Antibody Fv substitutions against a Pseudomonas syringae BON domain protein

The target is a BON domain-containing protein from the Pseudomonas syringae group. The site is a helix, the loop after it and the start of a strand.

Target sequence: MGLDNLLVIRSKVDIQDIKRLIEEALARSSELDPTRIRICADGDQVKLEGTVHRWRERKAVEHIAWAVPGVKHVENHLLIT

Starting Fv: VH: QVQLVQSGGGVVQPGRSLKLSCLASGYSIEDYHMNWVKQRPGRGLEWIGRIKKGSGKTHYNQDFKDRFTISRDKSKNTLYLQMNSLRPEDTAVYYCARLVLNRLSDWGQGTLVTVSS VL: DIQMTQSPSTLSASVGDRVTITCKASENINQFLSWYQQKPGKAPKLLIYGANSLQTGVPSRFSGSGSGTDFTLTISSLQPDDFATYYCGQDSSTSGTFGQGTKVEVK

The predicted pose of the binder on its target:
């Protein structure tokens, strides 16, 4: 298990924390009702999937994701319906 | 640290009213959609309705819309279910639950309501 | 109104069995489906959300799959603690729906 395994273990804990932190921030937001948003985290990379109703909401979700410590990249795949 | 503690159940006669309470701790009641769920003895879960975060607008399963009312009180951090014109088929355990995003992650312990003569 | 149909209604199984429960939504709900476990006298407990995401503290023998209208909950090796009733559910900002439940009981 060398150093690479330690990094993998830390990454998995960080993924759990990053996804959870983003979800908690979305849930607490007074501006959003994100019942159709999915967060996928892969290491320090985040993918946002699902739908929102307005462009402003799409940007707000992305901003929340970027604000979480440890996030290095955000792919925004949210569709506006 | 999130906890939902329910009260207000009991035995009541048909035609009477009852108000159930659900005390939230660990968060402000306005910050999440809050739900009521019915479960008759030996039966499945049935969604009654929800009060939305922020606005406080309510939405109901049509089966309950005319007799049941959901409300909340920010100062007491408490969710309520007002049940009017109770019938024997309203005999059930009633749960409150907090919606986090798109799932009911936190549940109260349930309150038994028995409607009988 | 979205309807959720579970199958089977009742399932007899032994410890160690692989258990599979299905849930069908009446319309496309993408991946926004949850699974709940309920034991007699207890409140439901969230197991899985977003079709395949495990809730904190839930054993890894539980898994979920599917999207659109067809979803599956799998218990890879049934344990004594897993005899319970399982519900699928979906929630939007304005409504919620549960499946009718699947009781997993001792064979």
């Amino acid at each position: 298990m060398g150093l690479d395994n330690l990094l993998v273990i830390r990454s998995k804990v960080d993924i759990q924390d990053i996804k959870r932190l983003i979800e908690e921030a979305l849930a607490r937001s007074s501006e959003l009702d994100p019942t159709r948003i999915r967060i996928c985290a892969d290491g320090d990379q985040v993918k946002l999937e699902g739908t929102v109703h307005r462009w402003r909401e799409r940007k707000a979700v992305e901003h929340i994701a970027w604000a979480v410590p440890g996030v290095k990249h955000v792919e925004n795949h949210l569709l506006i319906t | 640290q999130v906890q939902l503690v329910q009260s207000g159940g009991g035995v009541v006669q048909p035609g009477r009213s009852l108000k159930l309470s659900c005390l939230a701790s660990g968060y402000s009641i306005e910050d999440y959609h809050m739900n009521w769920v019915k479960q008759r003895p030996g039966r499945g879960l049935e969604w009654i309705g929800r009060i939305k975060k922020g606005s406080g607008k309510t939405h109901y399963n049509q089966d309950f819309k005319d007799r049941f009312t959901i409300s909340r009180d920010k100062s007491k951090n408490t969710l309520y279910l007002q049940m009017n014109s109770l019938r024997p088929e309203d005999t059930a355990v009633y749960y409150c639950a907090r919606l986090v995003l798109n799932r009911l992650s936190d549940w109260g312990q349930g309150t038994l309501v028995t409607v009988s003569s | 109104d979205i309807q959720m149909t579970q199958s089977p209604s009742t399932l007899s199984a032994s410890v160690g069995d692989r258990v599979t429960i299905t849930c069908k939504a009446s319309e496309n709900i993408n991946q926004f489906l949850s699974w709940y476990q309920q034991k007699p006298g207890k409140a439901p407990k969230l197991l899985i959300y977003g079709a395949n995401s495990l809730q904190t503290g839930v054993p890894s023998r539980f898994s979920g799959s599917g999207s659109g209208t067809d979803f599956t909950l799998t218990i890879s090796s049934l344990q004594p603690d897993d005899f319970a009733t399982y519900y699928c559910g979906q929630d939007s900002s304005t409504s919620g729906t549960f499946g009718q439940g699947t009781k997993v009981e001792v064979k």

Binder residues are marked HC (heavy chain) or LC (light chain) and numbered sequentially along each chain. Unmarked residues are the target's: K19 to R28 in the helix, S29 to R36 in the loop, and I37 and R38 in the strand. All structures and effects here come from a prediction model, and real binding may differ. Each variant is built on and compared with the template, the best design so far.

The first substitution is LC G50P, at a CDR-L2 glycine with no steady target contact. For this variant, predicted affinity declines sharply. The model finds no reliable pose, so contacts cannot explain the drop.

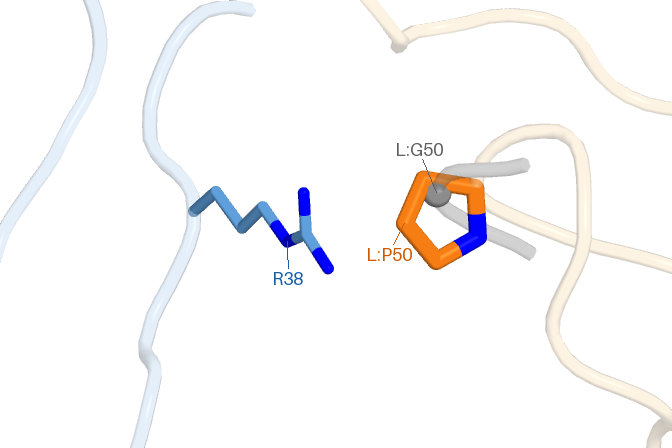
LC G50P near R38, with the old side chain gray, the new one orange and target residues blue. Only one of the repeated predictions is pictured each time, with dashes for its possible hydrogen bonds; the text goes by what most predictions agree on, which may be fewer bonds.

LC D91E lengthens a CDR-L3 aspartate whose backbone hydrogen-bonds to R36. The predicted binding verdict is much worse, and the complex is not placed with confidence. Since the charge is unchanged, the extra length may be the problem.

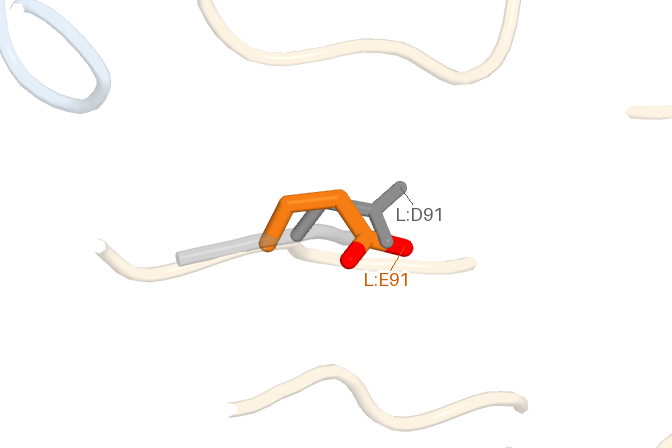
LC D91E, with no target residue close enough to draw.

HC G54H in CDR-H2 and LC N30D in CDR-L1 replace residues with no steady hold on the target. The pair is annotated as affinity-enhancing in the model and becomes the template. HC H54 hydrogen-bonds to the R28 backbone and packs on S30, while LC D30 makes no steady contact. HC Y32 and HC K53 gain contacts with the helix as some LC contacts lapse. A better grip on the helix end is a plausible reason, though neither substitution is tested alone.

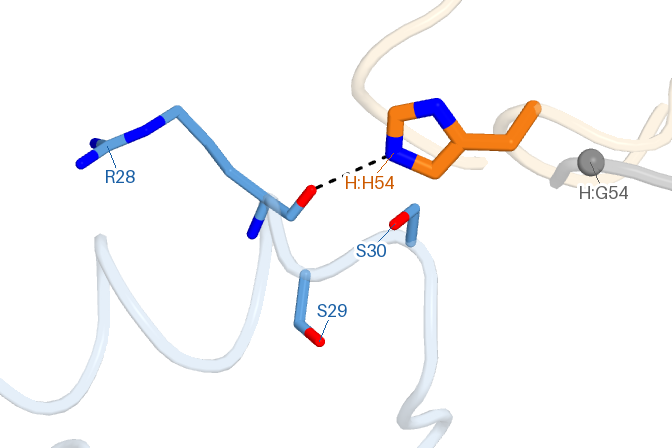
HC G54H beside R28, S29 and S30.

HC K52H replaces a CDR-H2 lysine salt-bridged to D33, and LC S53K replaces a CDR-L2 serine that grazes K19. What they do is greatly reduce expected binding, leaving the pose uncertain. Histidine is shorter than lysine and mostly neutral, and the new lysine could repel K19, so either may be responsible.

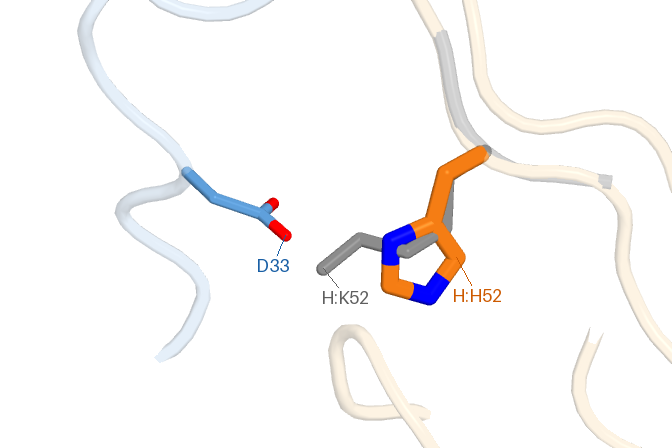
HC K52H and D33, with the variant laid onto the template's pose.

HC K53R changes a CDR-H2 lysine that packs on A27 and hydrogen-bonds to the backbone of L26, A27, S29 and L32. Its predicted affinity class is severely compromised, with no dependable pose. Lysine's compact ammonium group probably fits among the carbonyls at the helix end in a way that arginine's broad, flat guanidinium cannot.

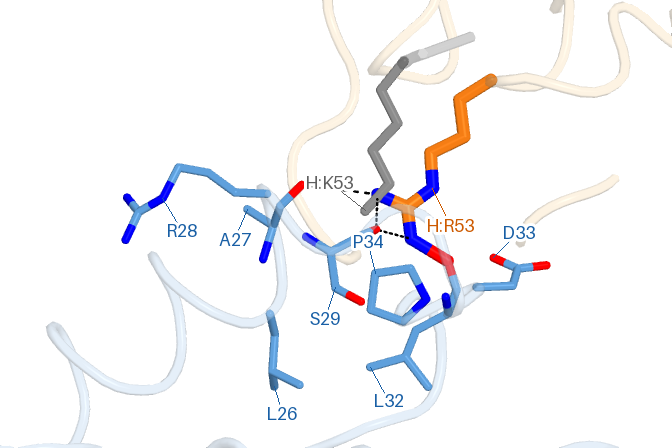
HC K53R among L26, A27, S29 and L32.

LC F32I replaces a CDR-L1 ring that lies against R36 and I37. For this variant, computed affinity falls steeply, and no convincing complex forms. Isoleucine is hydrophobic too, but its branched shape probably cannot reproduce the ring's broad contact.

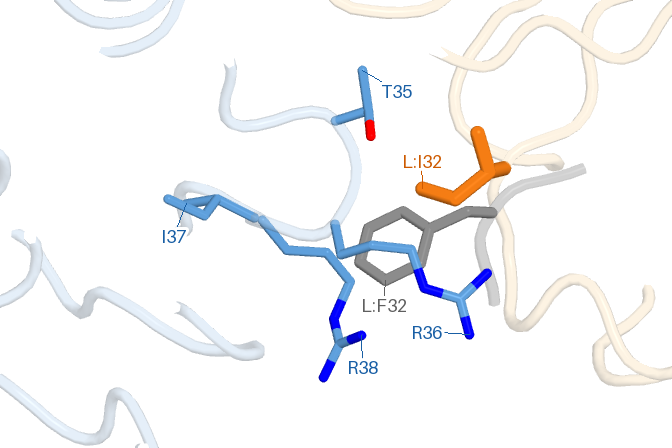
LC F32I beside R36, I37 and R38.

HC K52Y removes the lysine paired with D33, and LC Y49R replaces a framework tyrosine that brushes K19 and E23. The modelled verdict is far weaker binding, without a settled pose. Tyrosine, like histidine earlier, cannot supply lysine's full positive charge to D33, although the LC substitution may also contribute.

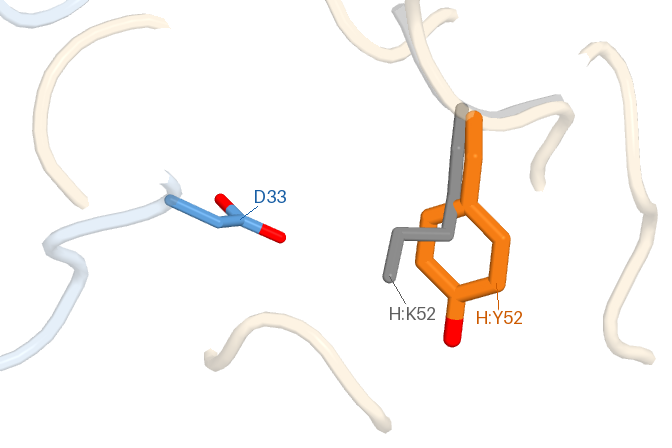
HC K52Y and D33, with the variant superposed on the template's pose.

HC L101R changes a CDR-H3 leucine packed against E23, L26, A27 and P34. The annotation is strongly affinity-reducing by prediction, and the model cannot place the Fv reliably. This patch is largely nonpolar, so burying a long, charged side chain is likely to be costly despite the nearby E23.

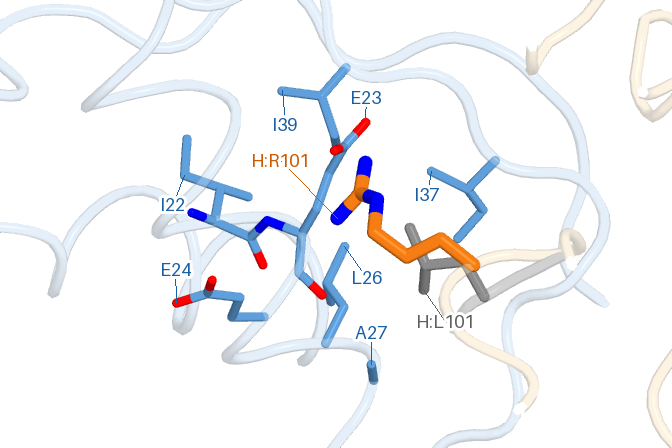
HC L101R near E23, L26 and A27, with the variant laid onto the template's pose.

HC D31W replaces a CDR-H1 aspartate that only skims A27 and R28, and LC N52D changes a CDR-L2 residue with no steady contact. Together they boost predicted binding, and both are carried forward. HC W31 packs on R28, LC D52 forms a salt bridge with R38, and LC Y49 gains a hydrogen bond to K19. Arginine pairs well with both aromatic faces and carboxylates, so either substitution could account for the gain.

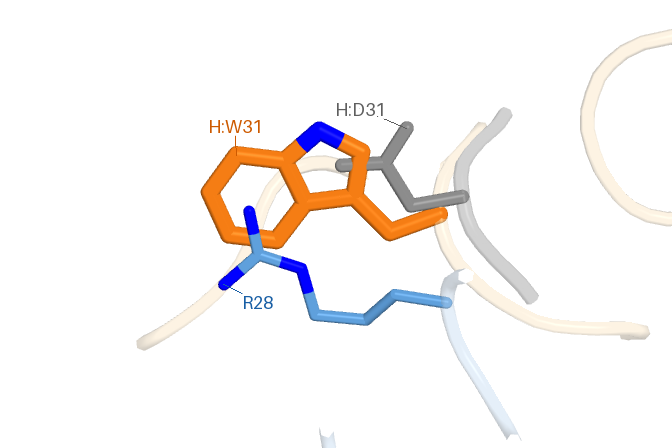
HC D31W beside R28.

LC F32H alters the ring against R36 and I37, while LC D91N neutralizes an aspartate that now just reaches T35. Expected affinity is classed as badly compromised. LC H32 keeps the packing and adds a hydrogen bond to the R36 backbone, and LC N91 lightly touches T35 and R36. LC Q31 gains a bond to R38, but HC K53 leaves D33 and LC Y49 loses K19. These shifts hardly explain so large a drop, though a smaller, more polar ring or the lost negative charge may matter.

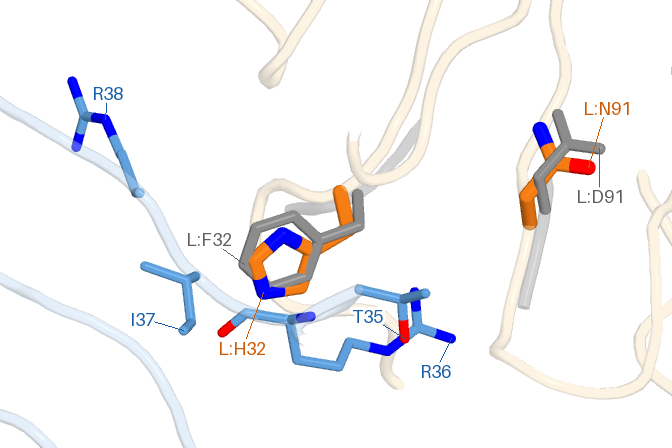
LC F32H and LC D91N near T35, R36, I37 and R38.

HC K53D reverses the charge of the lysine bonded to the helix-end backbone, and LC D30N reverts an aspartate that by now forms a salt bridge with R36. For this variant, modelled affinity declines heavily, and the pose is unresolved. A carboxylate cannot donate hydrogen bonds to carbonyls and would face D33, while asparagine gives up the ion pair. Both probably cost something.

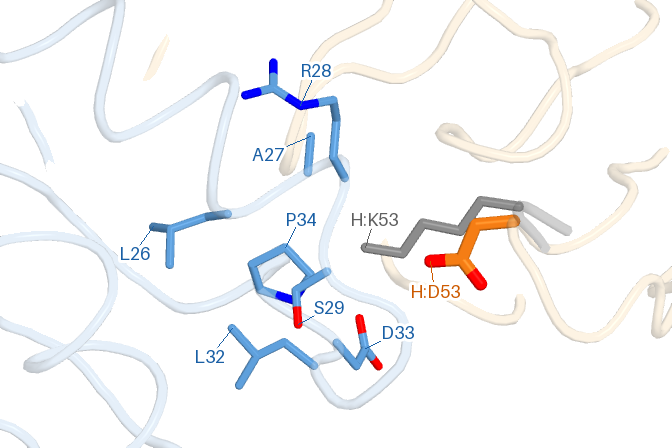
HC K53D among L26, A27, S29, L32 and D33.

LC G50P is tried on the current template, where the glycine lightly touches R38. The predicted verdict is improved binding, and the proline is kept. It packs on R38. Elsewhere, HC Y32 gains contacts with E24 and R28 and HC R98 forms a salt bridge with E24, while the bonds from HC K53 to L26 and LC Y49 to K19 disappear. The same substitution fared badly in the starting Fv, so its value depends on the intervening changes. One possibility is that LC D52 holds R38 where proline can meet it.

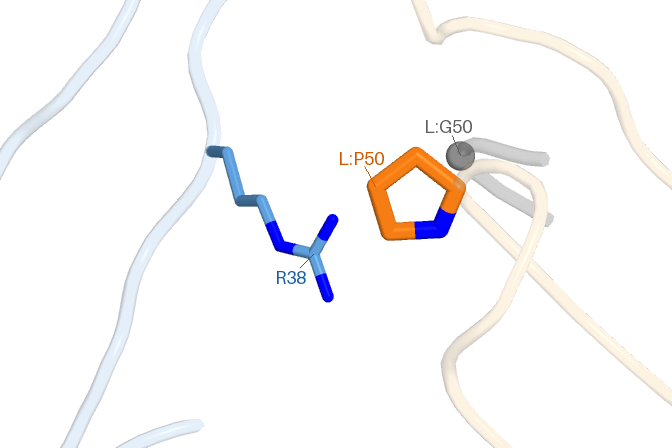
LC G50P beside R38.

HC R103K changes a CDR-H3 arginine salt-bridged to E23. It is annotated as affinity-enhancing in the prediction and joins the template. Lysine keeps the same salt bridge and nothing else shifts, so the contacts do not explain the gain.

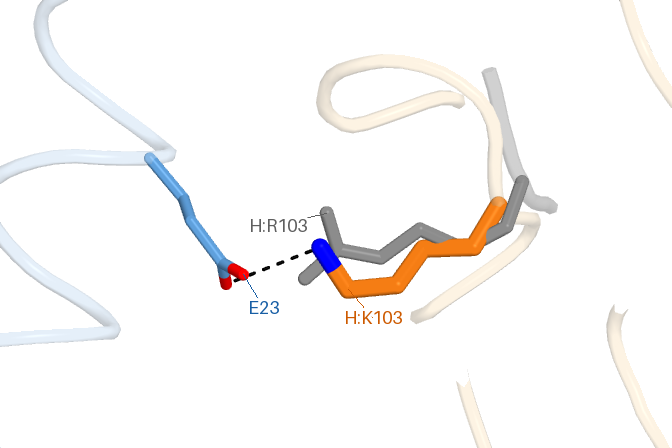
HC R103K beside E23.

LC F32L replaces the ring that now packs on R36, I37 and R38, and LC S53A removes a hydroxyl bonded to K19. What the pair does is cut predicted binding sharply. LC L32 only grazes T35, and LC A53 only grazes R38. HC H33 and HC K52 both lose D33, and HC K53 loses L32. The ring may help seat the whole Fv, although the lost serine could share the blame.

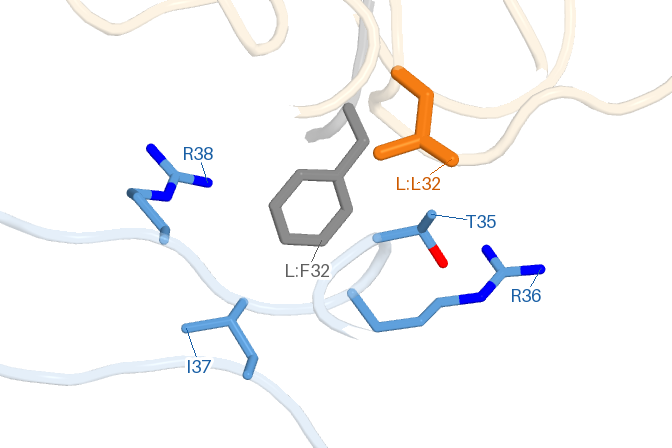
LC F32L near T35, R36, I37 and R38.

HC N102Y replaces a CDR-H3 asparagine that packs on T35 and bonds to its backbone, and LC F32R replaces the ring against the strand. The computed affinity class is heavily compromised, with no trustworthy pose. Tyrosine may crowd the loop, and arginine would put positive charge beside R36 and R38. The two effects cannot be separated.

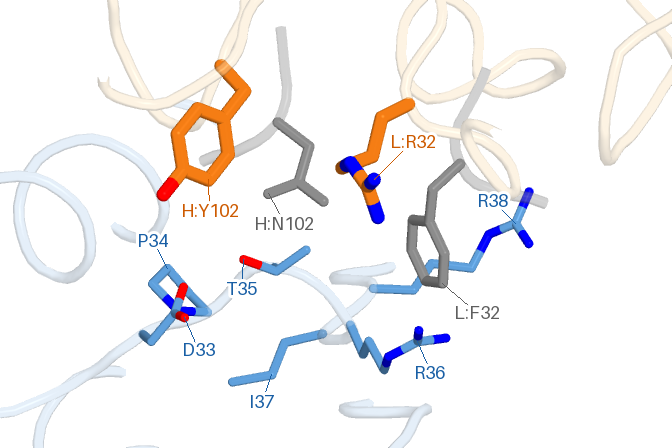
LC F32R and HC N102Y along the target from D33 to R38.

HC N102T changes that same T35-binding asparagine by itself. For this variant, predicted affinity improves, and it becomes the template. Threonine still packs on T35 but gives up the hydrogen bond, and HC K53 gains a salt bridge with D33. A compact side chain may let the target loop settle more snugly against CDR-H2.

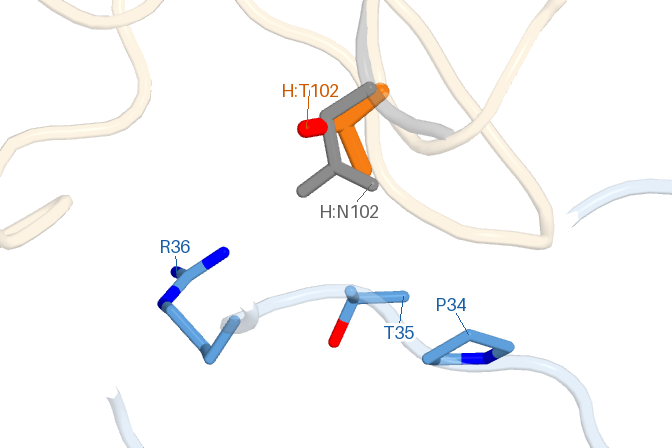
HC N102T near P34, T35 and R36.

LC P50G reverts the proline packed on R38. The modelled verdict is much weaker binding. Glycine scarcely reaches R38, and although LC Y49 gains contacts with K19 and E23, LC Q31 loses its bond to R38, LC D30 its packing on R36 and HC K53 its salt bridge with D33. In this background, proline appears to steady the contacts around the two arginines.

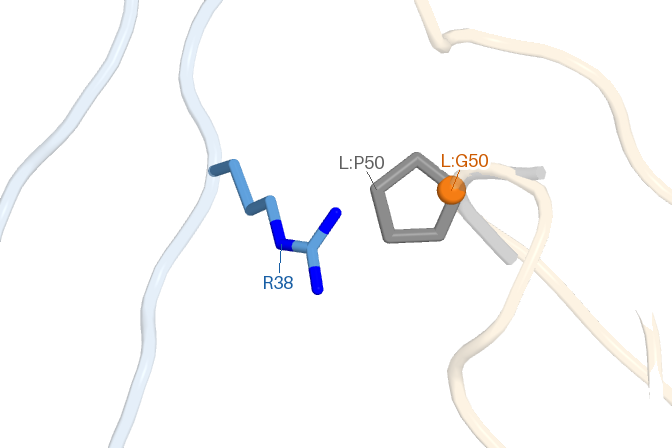
LC P50G beside R38.

The best design overall is the HC N102T variant, which also carries HC D31W, HC G54H, HC R103K, LC N30D, LC G50P and LC N52D. It is predicted to bind far better than the starting Fv, with a confidently modelled interface.

Final Fv: VH: QVQLVQSGGGVVQPGRSLKLSCLASGYSIEWYHMNWVKQRPGRGLEWIGRIKKHSGKTHYNQDFKDRFTISRDKSKNTLYLQMNSLRPEDTAVYYCARLVLTKLSDWGQGTLVTVSS VL: DIQMTQSPSTLSASVGDRVTITCKASENIDQFLSWYQQKPGKAPKLLIYPADSLQTGVPSRFSGSGSGTDFTLTISSLQPDDFATYYCGQDSSTSGTFGQGTKVEVK

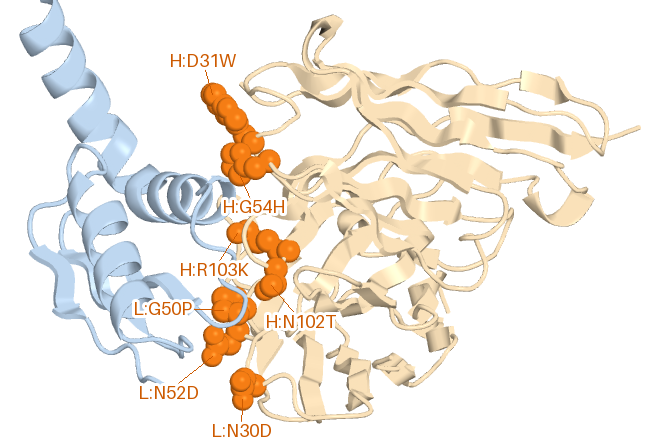
The final complex, with the target pale blue, the binder pale orange and side chains that differ from the start as orange spheres.

Along the helix and loop, the predictions favor lysine at HC K53 for the backbone carbonyls, a hydrophobic side chain at HC L101 against L26 and A27, and a compact one at HC T102 against T35. The acidic residues take positive partners: HC K52 for D33, HC R98 for E24 and HC K103 for E23. The target's arginines favor rings and acids, with HC W31, HC Y32 and HC H54 around R28, and LC D30, LC F32, LC P50 and LC D52 around R36 and R38. The proline helps only in the later background, and several of the other residues are supported only as members of pairs.

The predictions argue against burying charge in the nonpolar patch, removing the positive charge facing D33, or replacing LC F32. Even conservative substitutions can be costly, as HC K53R and LC D91E show, so the modelled site appears to need the right shape as well as the right charge.